Editing a minibinder against an Ancylostoma tissue metalloprotease inhibitor

The target is a tissue metalloprotease inhibitor from Ancylostoma.

Target sequence: MRVAIVFIACFAVAHACKCEKKPRPPLEKLLCQSQFVTHAKVTKKRIDGYFIYYDLEHKEVYKPKDRSIPIELFSWREKENCGVPDLEEGKEYLIGGKVTDYGDGDLVISVSRCDLLRNWTDVSGEEKKLLGTFKCENQS

Starting minibinder: QSPTMQALEEILKILQQYPDLDEDELEAVLEQVVEIKKQNPNMSESEESLVEYIIDLIMKRMRAIKKAQ

Backbone model:
């Protein structure tokens, strides 16, 4: 009985994050799906319950251009929830994800493994040109 | 309606009926949502959307409590 329960739990973990089973979208599609896009350095990392929080030093914000975004980025702690527990302090990344307004000017940014996340050193010169010029169809 | 959807709807009803839950009570509700996610790794898109909505509501309330302190 107890051995069967443990075995079932192991299988459940193996299938937790759906997007990792599919091909990753091309960069332009990820840029347009993202509500924010930033080149940032991670300066601080802390865990709080089910979430992990990163302080960012924004080097350049590509989206949005008409307002600032907060420095605090959060993610689920666990990879089973599509979390990003493994960003390193001192490293730079290309990050895109969700902006949530919790009211009264309380904006929060978040990222999942399904969102835009790249080591900055892996971003090519051609991709950097795209970051500066991309346009999305919902542009007014 | 699936048992997962029913459980999530009950959690949402609790949050709606008791808007003044404290941080410990909100953490307990969050634990229930996390457990539902663990037990149901192949949730439908509608179930995943409801989970996201519930977590955003919990986070909104926890952040409002911390802000008032």
């Amino acid at each position: 009985m107890r051995v069967a329960i443990v075995f079932i739990a192991c299988f459940a973990v193996a299938h937790a994050c759906k997007c990792e089973k599919k091909p990753r979208p091309p960069l332009e599609k990820l840029l347009c799906q993202s509500q924010f896009v930033t080149h940032a350095k991670v300066t601080k990392k802390r865990i709080d319950g089910y979430f992990i929080y990163y302080d960012l030093e924004h080097k350049e914000v590509y989206k949005p251009k008409d307002r600032s975004i907060p420095i605090e980025l959060f993610s689920w702690r666990e990879k089973e929830n599509c979390g990003v527990p493994d960003l390193e302090e001192g490293k730079e990344y290309l990050i895109g994800g969700k902006v949530t307004d919790y009211g009264d000017g309380d904006l929060v940014i978040s990222v999942s493994r399904c969102d835009l996340l790249r080591n900055w050193t892996d971003v090519s010169g051609e991709e950097k040109k795209l970051l500066g010029t991309f346009k999305c169809e919902n542009q007014s | 309606q699936s048992p997962t959807m029913q459980a999530l709807e009950e959690i949402l009803k609790i949050l709606q009926q008791y808007p003044d839950l404290d941080e410990d009570e909100l953490e307990a509700v969050l634990e229930q949502v996390v457990e539902i996610k663990k037990q149901n790794p192949n949730m439908s898109e509608s179930e995943e959307s409801l989970v996201e909505y519930i977590i955003d509501l919990i986070m909104k309330r926890m952040r409002a409590i911390k802000k008032a302190q």

All structures and binding outcomes here are computed, and none has been measured.

1. The first variant makes the edit R63K in the binder's third helix, and predicted affinity is much lower. The original arginine rests against the target's Y102 and forms a salt bridge with its D106. With lysine, the model cannot place the binder reliably, so there are no new contacts to compare. Both residues are positive, which suggests that arginine's longer reach or broad, flat tip matters here.

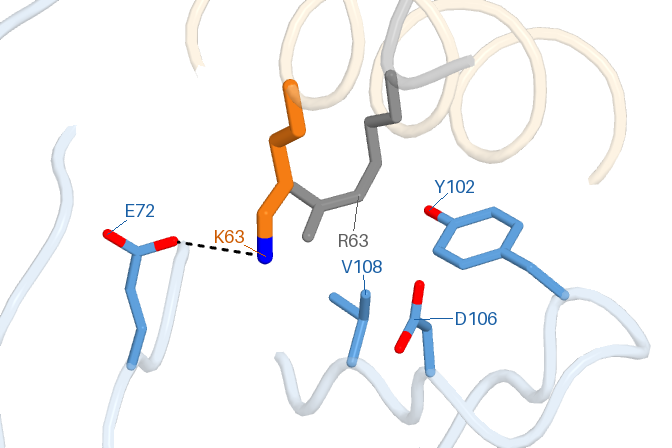
R63K near the target's E72, Y102, D106 and V108, with the old side chain in gray, the new one in orange and target residues in blue. In every panel, a dashed line is a polar contact in that particular model; the text follows the consensus of the predictions, so the two can differ.

2. Pairing E31V, in the second helix, with R63K gives a variant predicted to bind far more weakly than the starting design. Valine replaces a glutamate that lies against the target's Y50, and again no dependable binding arrangement emerges. Since R63K does this alone, we learn little about valine except that it offers no rescue.

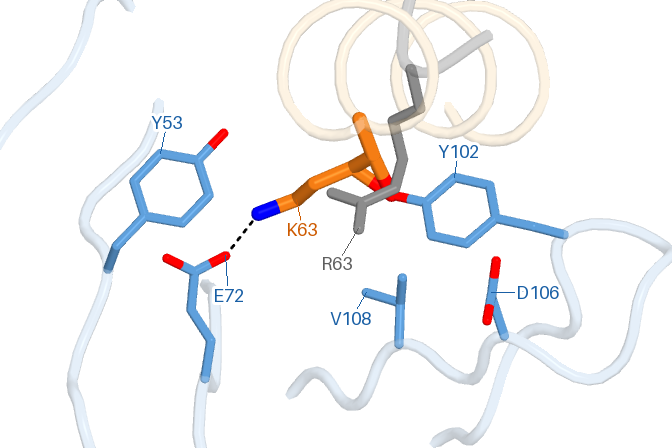
R63K in the second variant, with the target's Y53, E72, Y102, D106 and V108.

3. With E48P, early in the third helix, the modelled interface deteriorates. Glutamate forms a salt bridge with the target's K18, while proline makes no lasting contact. The binder shifts, linking its K38 to the target's E78 but losing its other ties to K18 and K98 and the contact between its K37 and the target's W76. Both the missing charge and proline's constraint on the backbone could contribute.

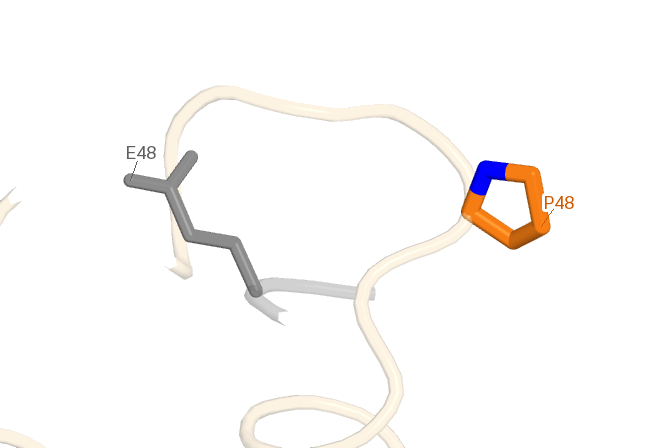
E48P, with the old binder overlaid on the new pose and no target residue near enough to draw.

4. The loop edit D22S leaves predicted affinity about the same. Neither aspartate nor serine keeps in contact with the target, so the charge at this position seems to matter little. The starting sequence remains the working design.

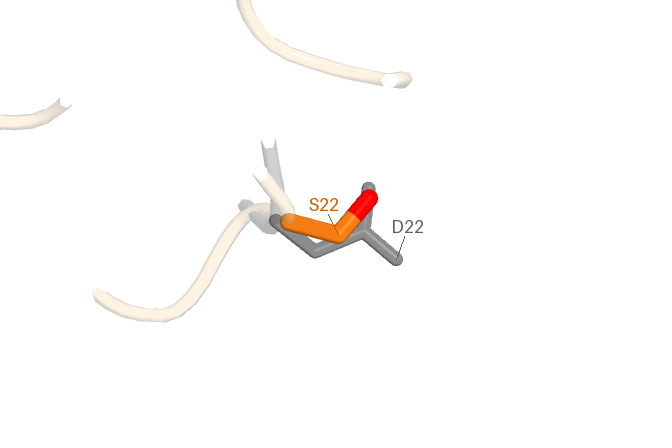
D22S, with no target residue close enough to show.

5. K60L, in the third helix, is predicted to bind more weakly. Leucine leans on the target's Y102, just as lysine does, but the binder moves: its L30 gains the target's F51, while its K37 leaves W76. Y102 belongs to a target loop rich in aspartates, which may favor a positive neighbor over a purely hydrophobic one.

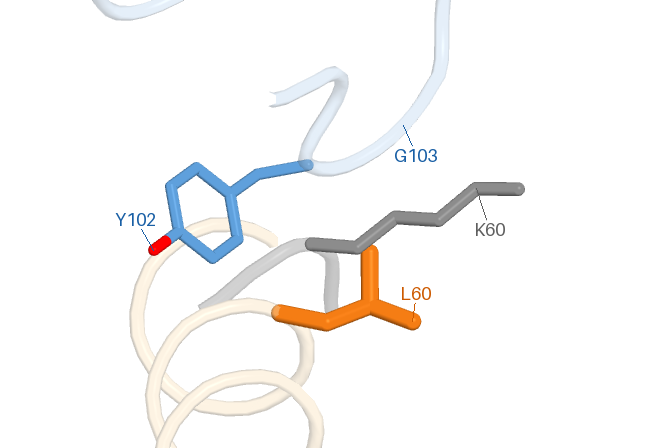
K60L beside the target's Y102 and G103.

6. Predicted affinity is essentially unchanged by E52Q, also in the third helix. Glutamine gives up the salt bridge to the target's K98 and finds no steady replacement. The binder's K37 also loses the target's N81, and the backbone of its M43 loses a hydrogen bond to K18. These contacts appear dispensable, perhaps because water competes well for exposed polar groups. The edit is not kept.

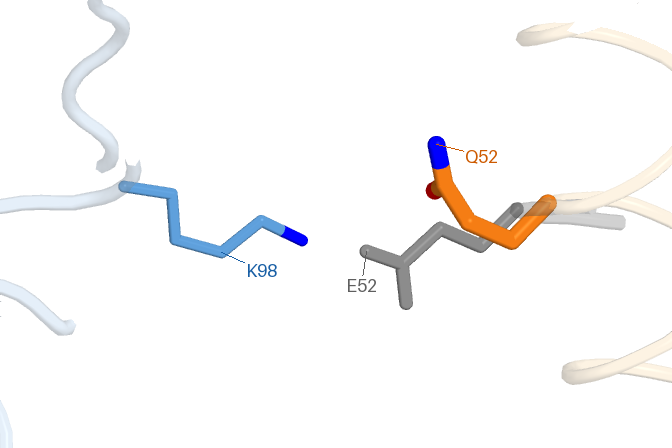
E52Q and the target's K98.

7. Next come M59F and R63H together, both in the third helix, and the modelled interface deteriorates sharply. Phenylalanine keeps methionine's contact with the target's F51 and trades Y102 for F74. Histidine, shorter than arginine and mostly neutral, only grazes Y102 and loses the salt bridge to D106. That fits the earlier sensitivity at position 63, although this variant cannot separate the two edits.

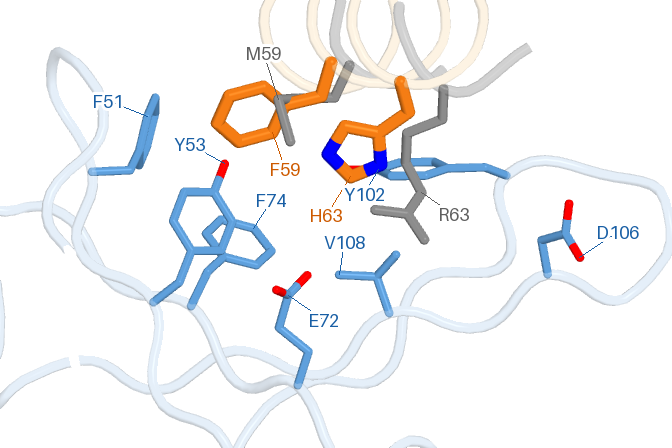
M59F and R63H among the target's F51, Y53, E72, F74, Y102, D106 and V108.

8. D56L, midway along the third helix, is predicted to bind much more tightly. Aspartate hardly reaches the target's Y102, whereas leucine nestles against F74, V108 and S110 on the target's strands. The likely gain comes from covering a largely hydrophobic patch with a matching side chain, where a charge would be costly to bury. The binder also repositions. Its L30 meets the target's F51, its E31 hydrogen-bonds to Y50, and its E52 exchanges the K98 salt bridge for a hydrogen bond to W76. The binder's V34 and M59 let go of the target's W76 and Y102, respectively. This becomes the working design.

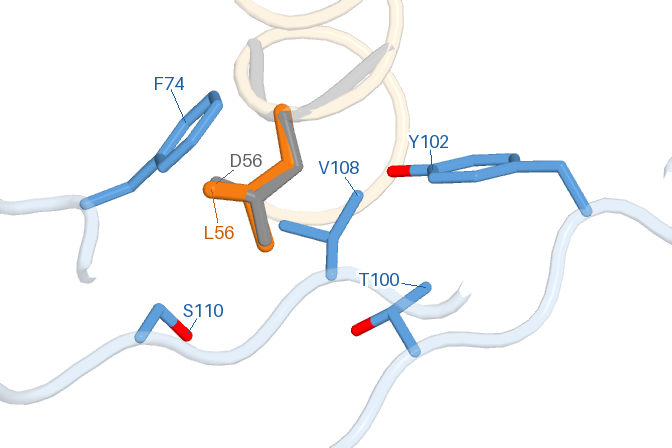
D56L with the target's F74, T100, Y102, V108 and S110, the old binder overlaid on the new pose.

9. Adding M59H to the new working design lowers predicted affinity. Methionine now sits against the target's F51, Y53 and F74. Histidine keeps these contacts and even adds packing and a hydrogen bond with Y102, but the pose changes. The binder's second helix gains contacts with the target's Y50 and W76, while the hydrogen bonds from binder E31 and E52 disappear and binder Y53 leaves the target's T100. A flexible, nonpolar chain may suit this aromatic cluster better than a rigid, polar ring.

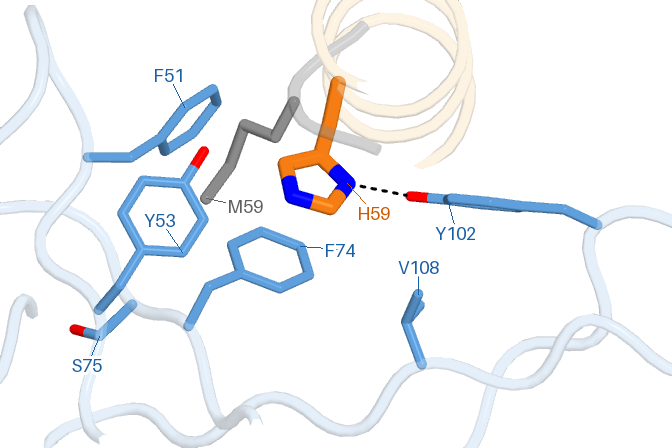
M59H with the target's F51, Y53, F74, S75, Y102 and V108.

10. K60R gives a much lower predicted affinity. In the working design, lysine lies along the target's Y102 and V108 and forms a salt bridge with D104, and arginine does the same. The visible loss is farther along the helix, where the binder's K67 no longer pairs with the target's E72. The bulkier tip might disturb how the helix sits, but the local contacts do not explain so large a drop.

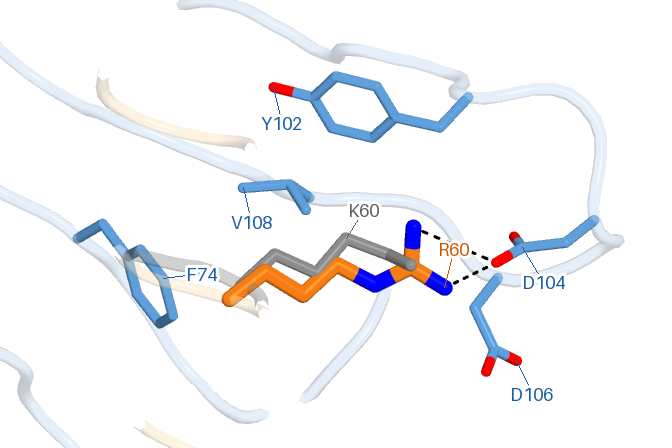
K60R with the target's F74, Y102, D104, D106 and V108.

11. A variant carrying E48R and M59Y is predicted to bind far more weakly. Arginine turns the salt bridge with the target's K18 into a close meeting of positive charges. Tyrosine retains methionine's aromatic partners and hydrogen-bonds to the target's E72. The binder's R63 gains a hydrogen bond to the target's Y53, but its K67 loses the E72 salt bridge. Repulsion at 48 and crowding at 59 are both plausible causes, and neither is isolated.

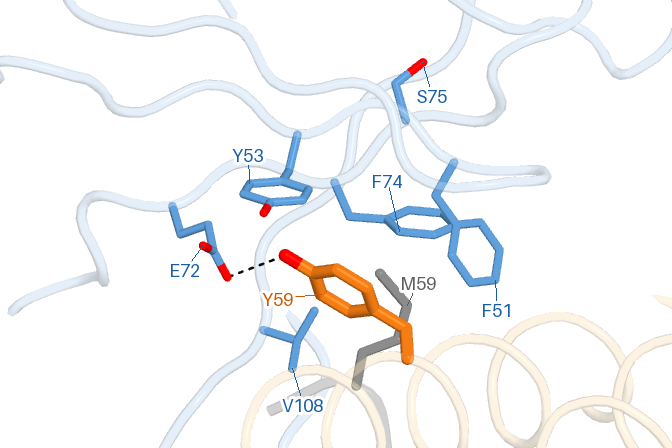
M59Y with the target's F51, Y53, E72, F74, S75 and V108.

12. When E31D is combined with L57E, the modelled interface deteriorates. The shorter aspartate still hydrogen-bonds to the target's Y50 but no longer rests against it. In the third helix, leucine packs against the target's Y102 and shares a backbone-mediated hydrogen bond with it, and glutamate does neither. The binder shifts, restoring the bridge from its E52 to the target's K98 while its L30 and Y53 lose the target's F51 and T100. Each edit removes packing against a tyrosine, so either could be responsible.

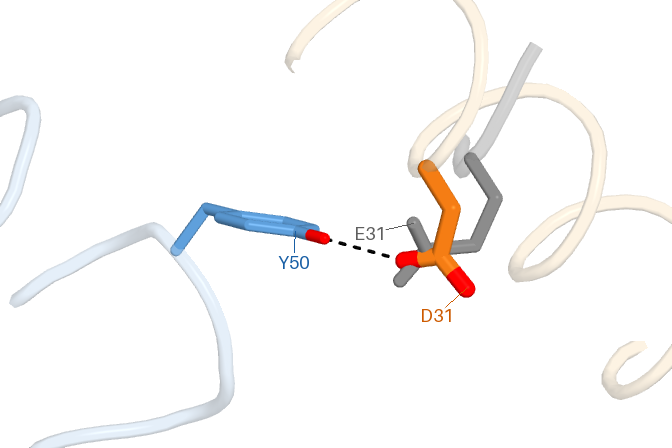
E31D next to the target's Y50.

13. Predicted affinity is far lower with Y53P in the binder's third helix. This tyrosine covers the target's T100 and Y102, with a hydrogen bond to Y102 that involves the backbone. Proline only brushes Y102 and, lacking an amide hydrogen, probably distorts the helix too. In the altered pose, the binder's L56 trades the target's S110 for Y102, and its E52 and K67 lose their polar links to W76 and E72.

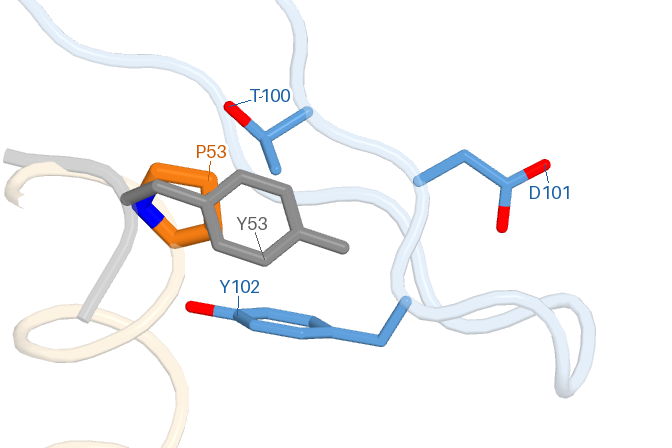
The binder's Y53P edit beside the target's T100, D101 and Y102.

14. With Q39A in the second helix and M43L in the following loop, the variant is predicted to bind more tightly. Position 39 has no steady target contact before or after, and leucine at 43 skims the target's K18 just as methionine does. The contacts therefore do not explain the gain. Alanine favors helices and leucine might steady the loop, but neither can be credited alone. Both edits join D56L in the working design.

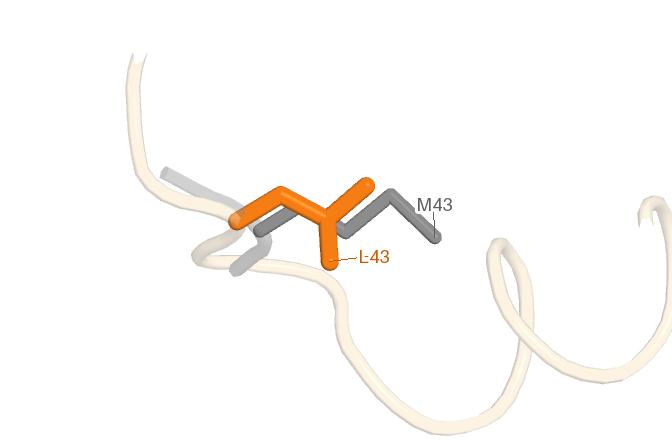
M43L, with no target residue within drawing range.

15. K60R, now made in the updated working design, gives a far lower predicted affinity. Arginine keeps the target's Y102, V108 and D104 but drops lysine's contact with F74. The binder's E52 and I55 pick up the target's S110 and F74, while its L56 loses S110 and its K67 again loses E72. The repeat suggests that this site depends on lysine's slimmer shape as well as its charge.

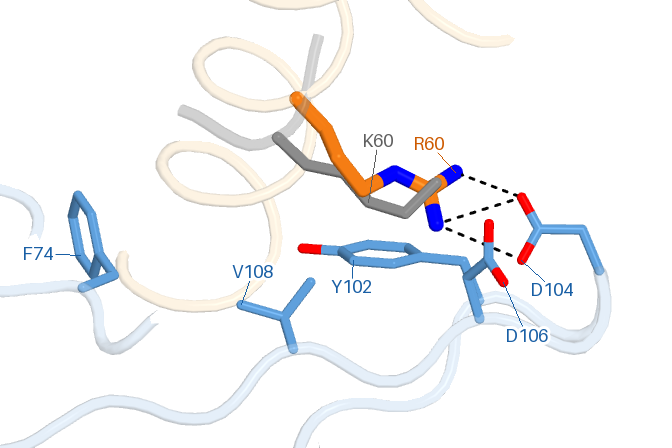
K60R in the updated working design, with the target's F74, Y102, D104, D106 and V108.

16. With I58V and K66S, both in the third helix, the modelled interface deteriorates greatly. Neither isoleucine nor valine at 58 holds a target contact, and serine at 66 removes only lysine's faint touch on the target's D48. These small contact changes do not account for the result. Both new residues are smaller and less helix-friendly, so the binder's own structure may suffer.

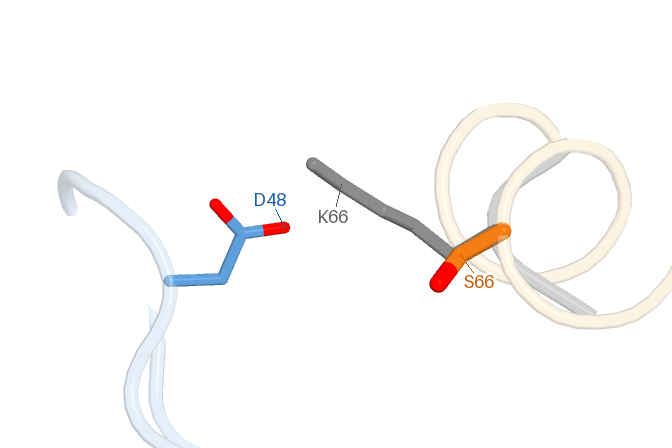
K66S and the target's D48.

The best design overall is variant 14, which carries Q39A, M43L and D56L and is predicted to bind much more tightly than the start, with a confidently modelled interface.

Final minibinder: QSPTMQALEEILKILQQYPDLDEDELEAVLEQVVEIKKANPNLSESEESLVEYIILLIMKRMRAIKKAQ

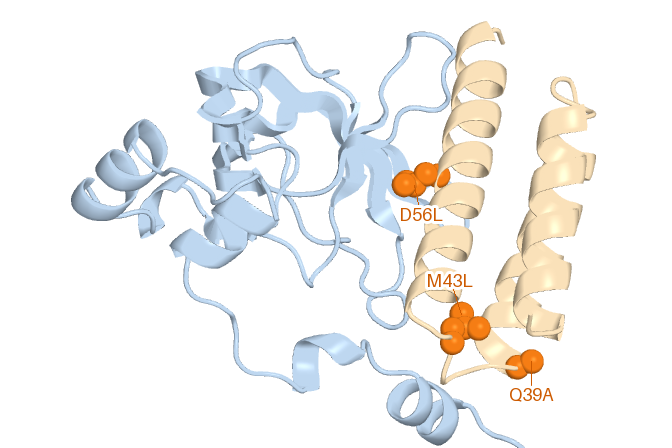
The whole final complex, with the target in pale blue, the binder in pale orange and side chains that differ from the start as orange spheres.

What the predictions favor against this target is a helix that lays nonpolar side chains across its aromatic surface. Leucine at binder position 56 is the clearest gain, covering the target's F74, V108 and S110. Beside it, flexible M59 meets the target's F51, Y53 and F74, and I55 meets F51 and W76. The binder's Y53 and L57 supply large side chains against the target's Y102. From the second helix, L30, E31 and V34 gather around the target's Y50, while K37 and the third helix's E52 engage W76.

Around that core, the predictions favor particular positive residues facing the target's acids: lysine at 60 for D104, and arginine at 63 and lysine at 67 for E72, although R63 also lies near the target's positive R46. Swapping lysine and arginine fares badly at both 60 and 63, the latter tested only in the starting design. The salt bridge to the target's K98 appears optional.

The predictions argue against aspartate at 56, proline at 48 or 53, and histidine at 59. Larger rings at 59, a positive charge at 48 and a negative one at 57 are also suspect, though seen only in paired edits. Positions with little target contact deserve care too, since the paired edits at 39 and 43 raise predicted affinity and those at 58 and 66 lower it sharply.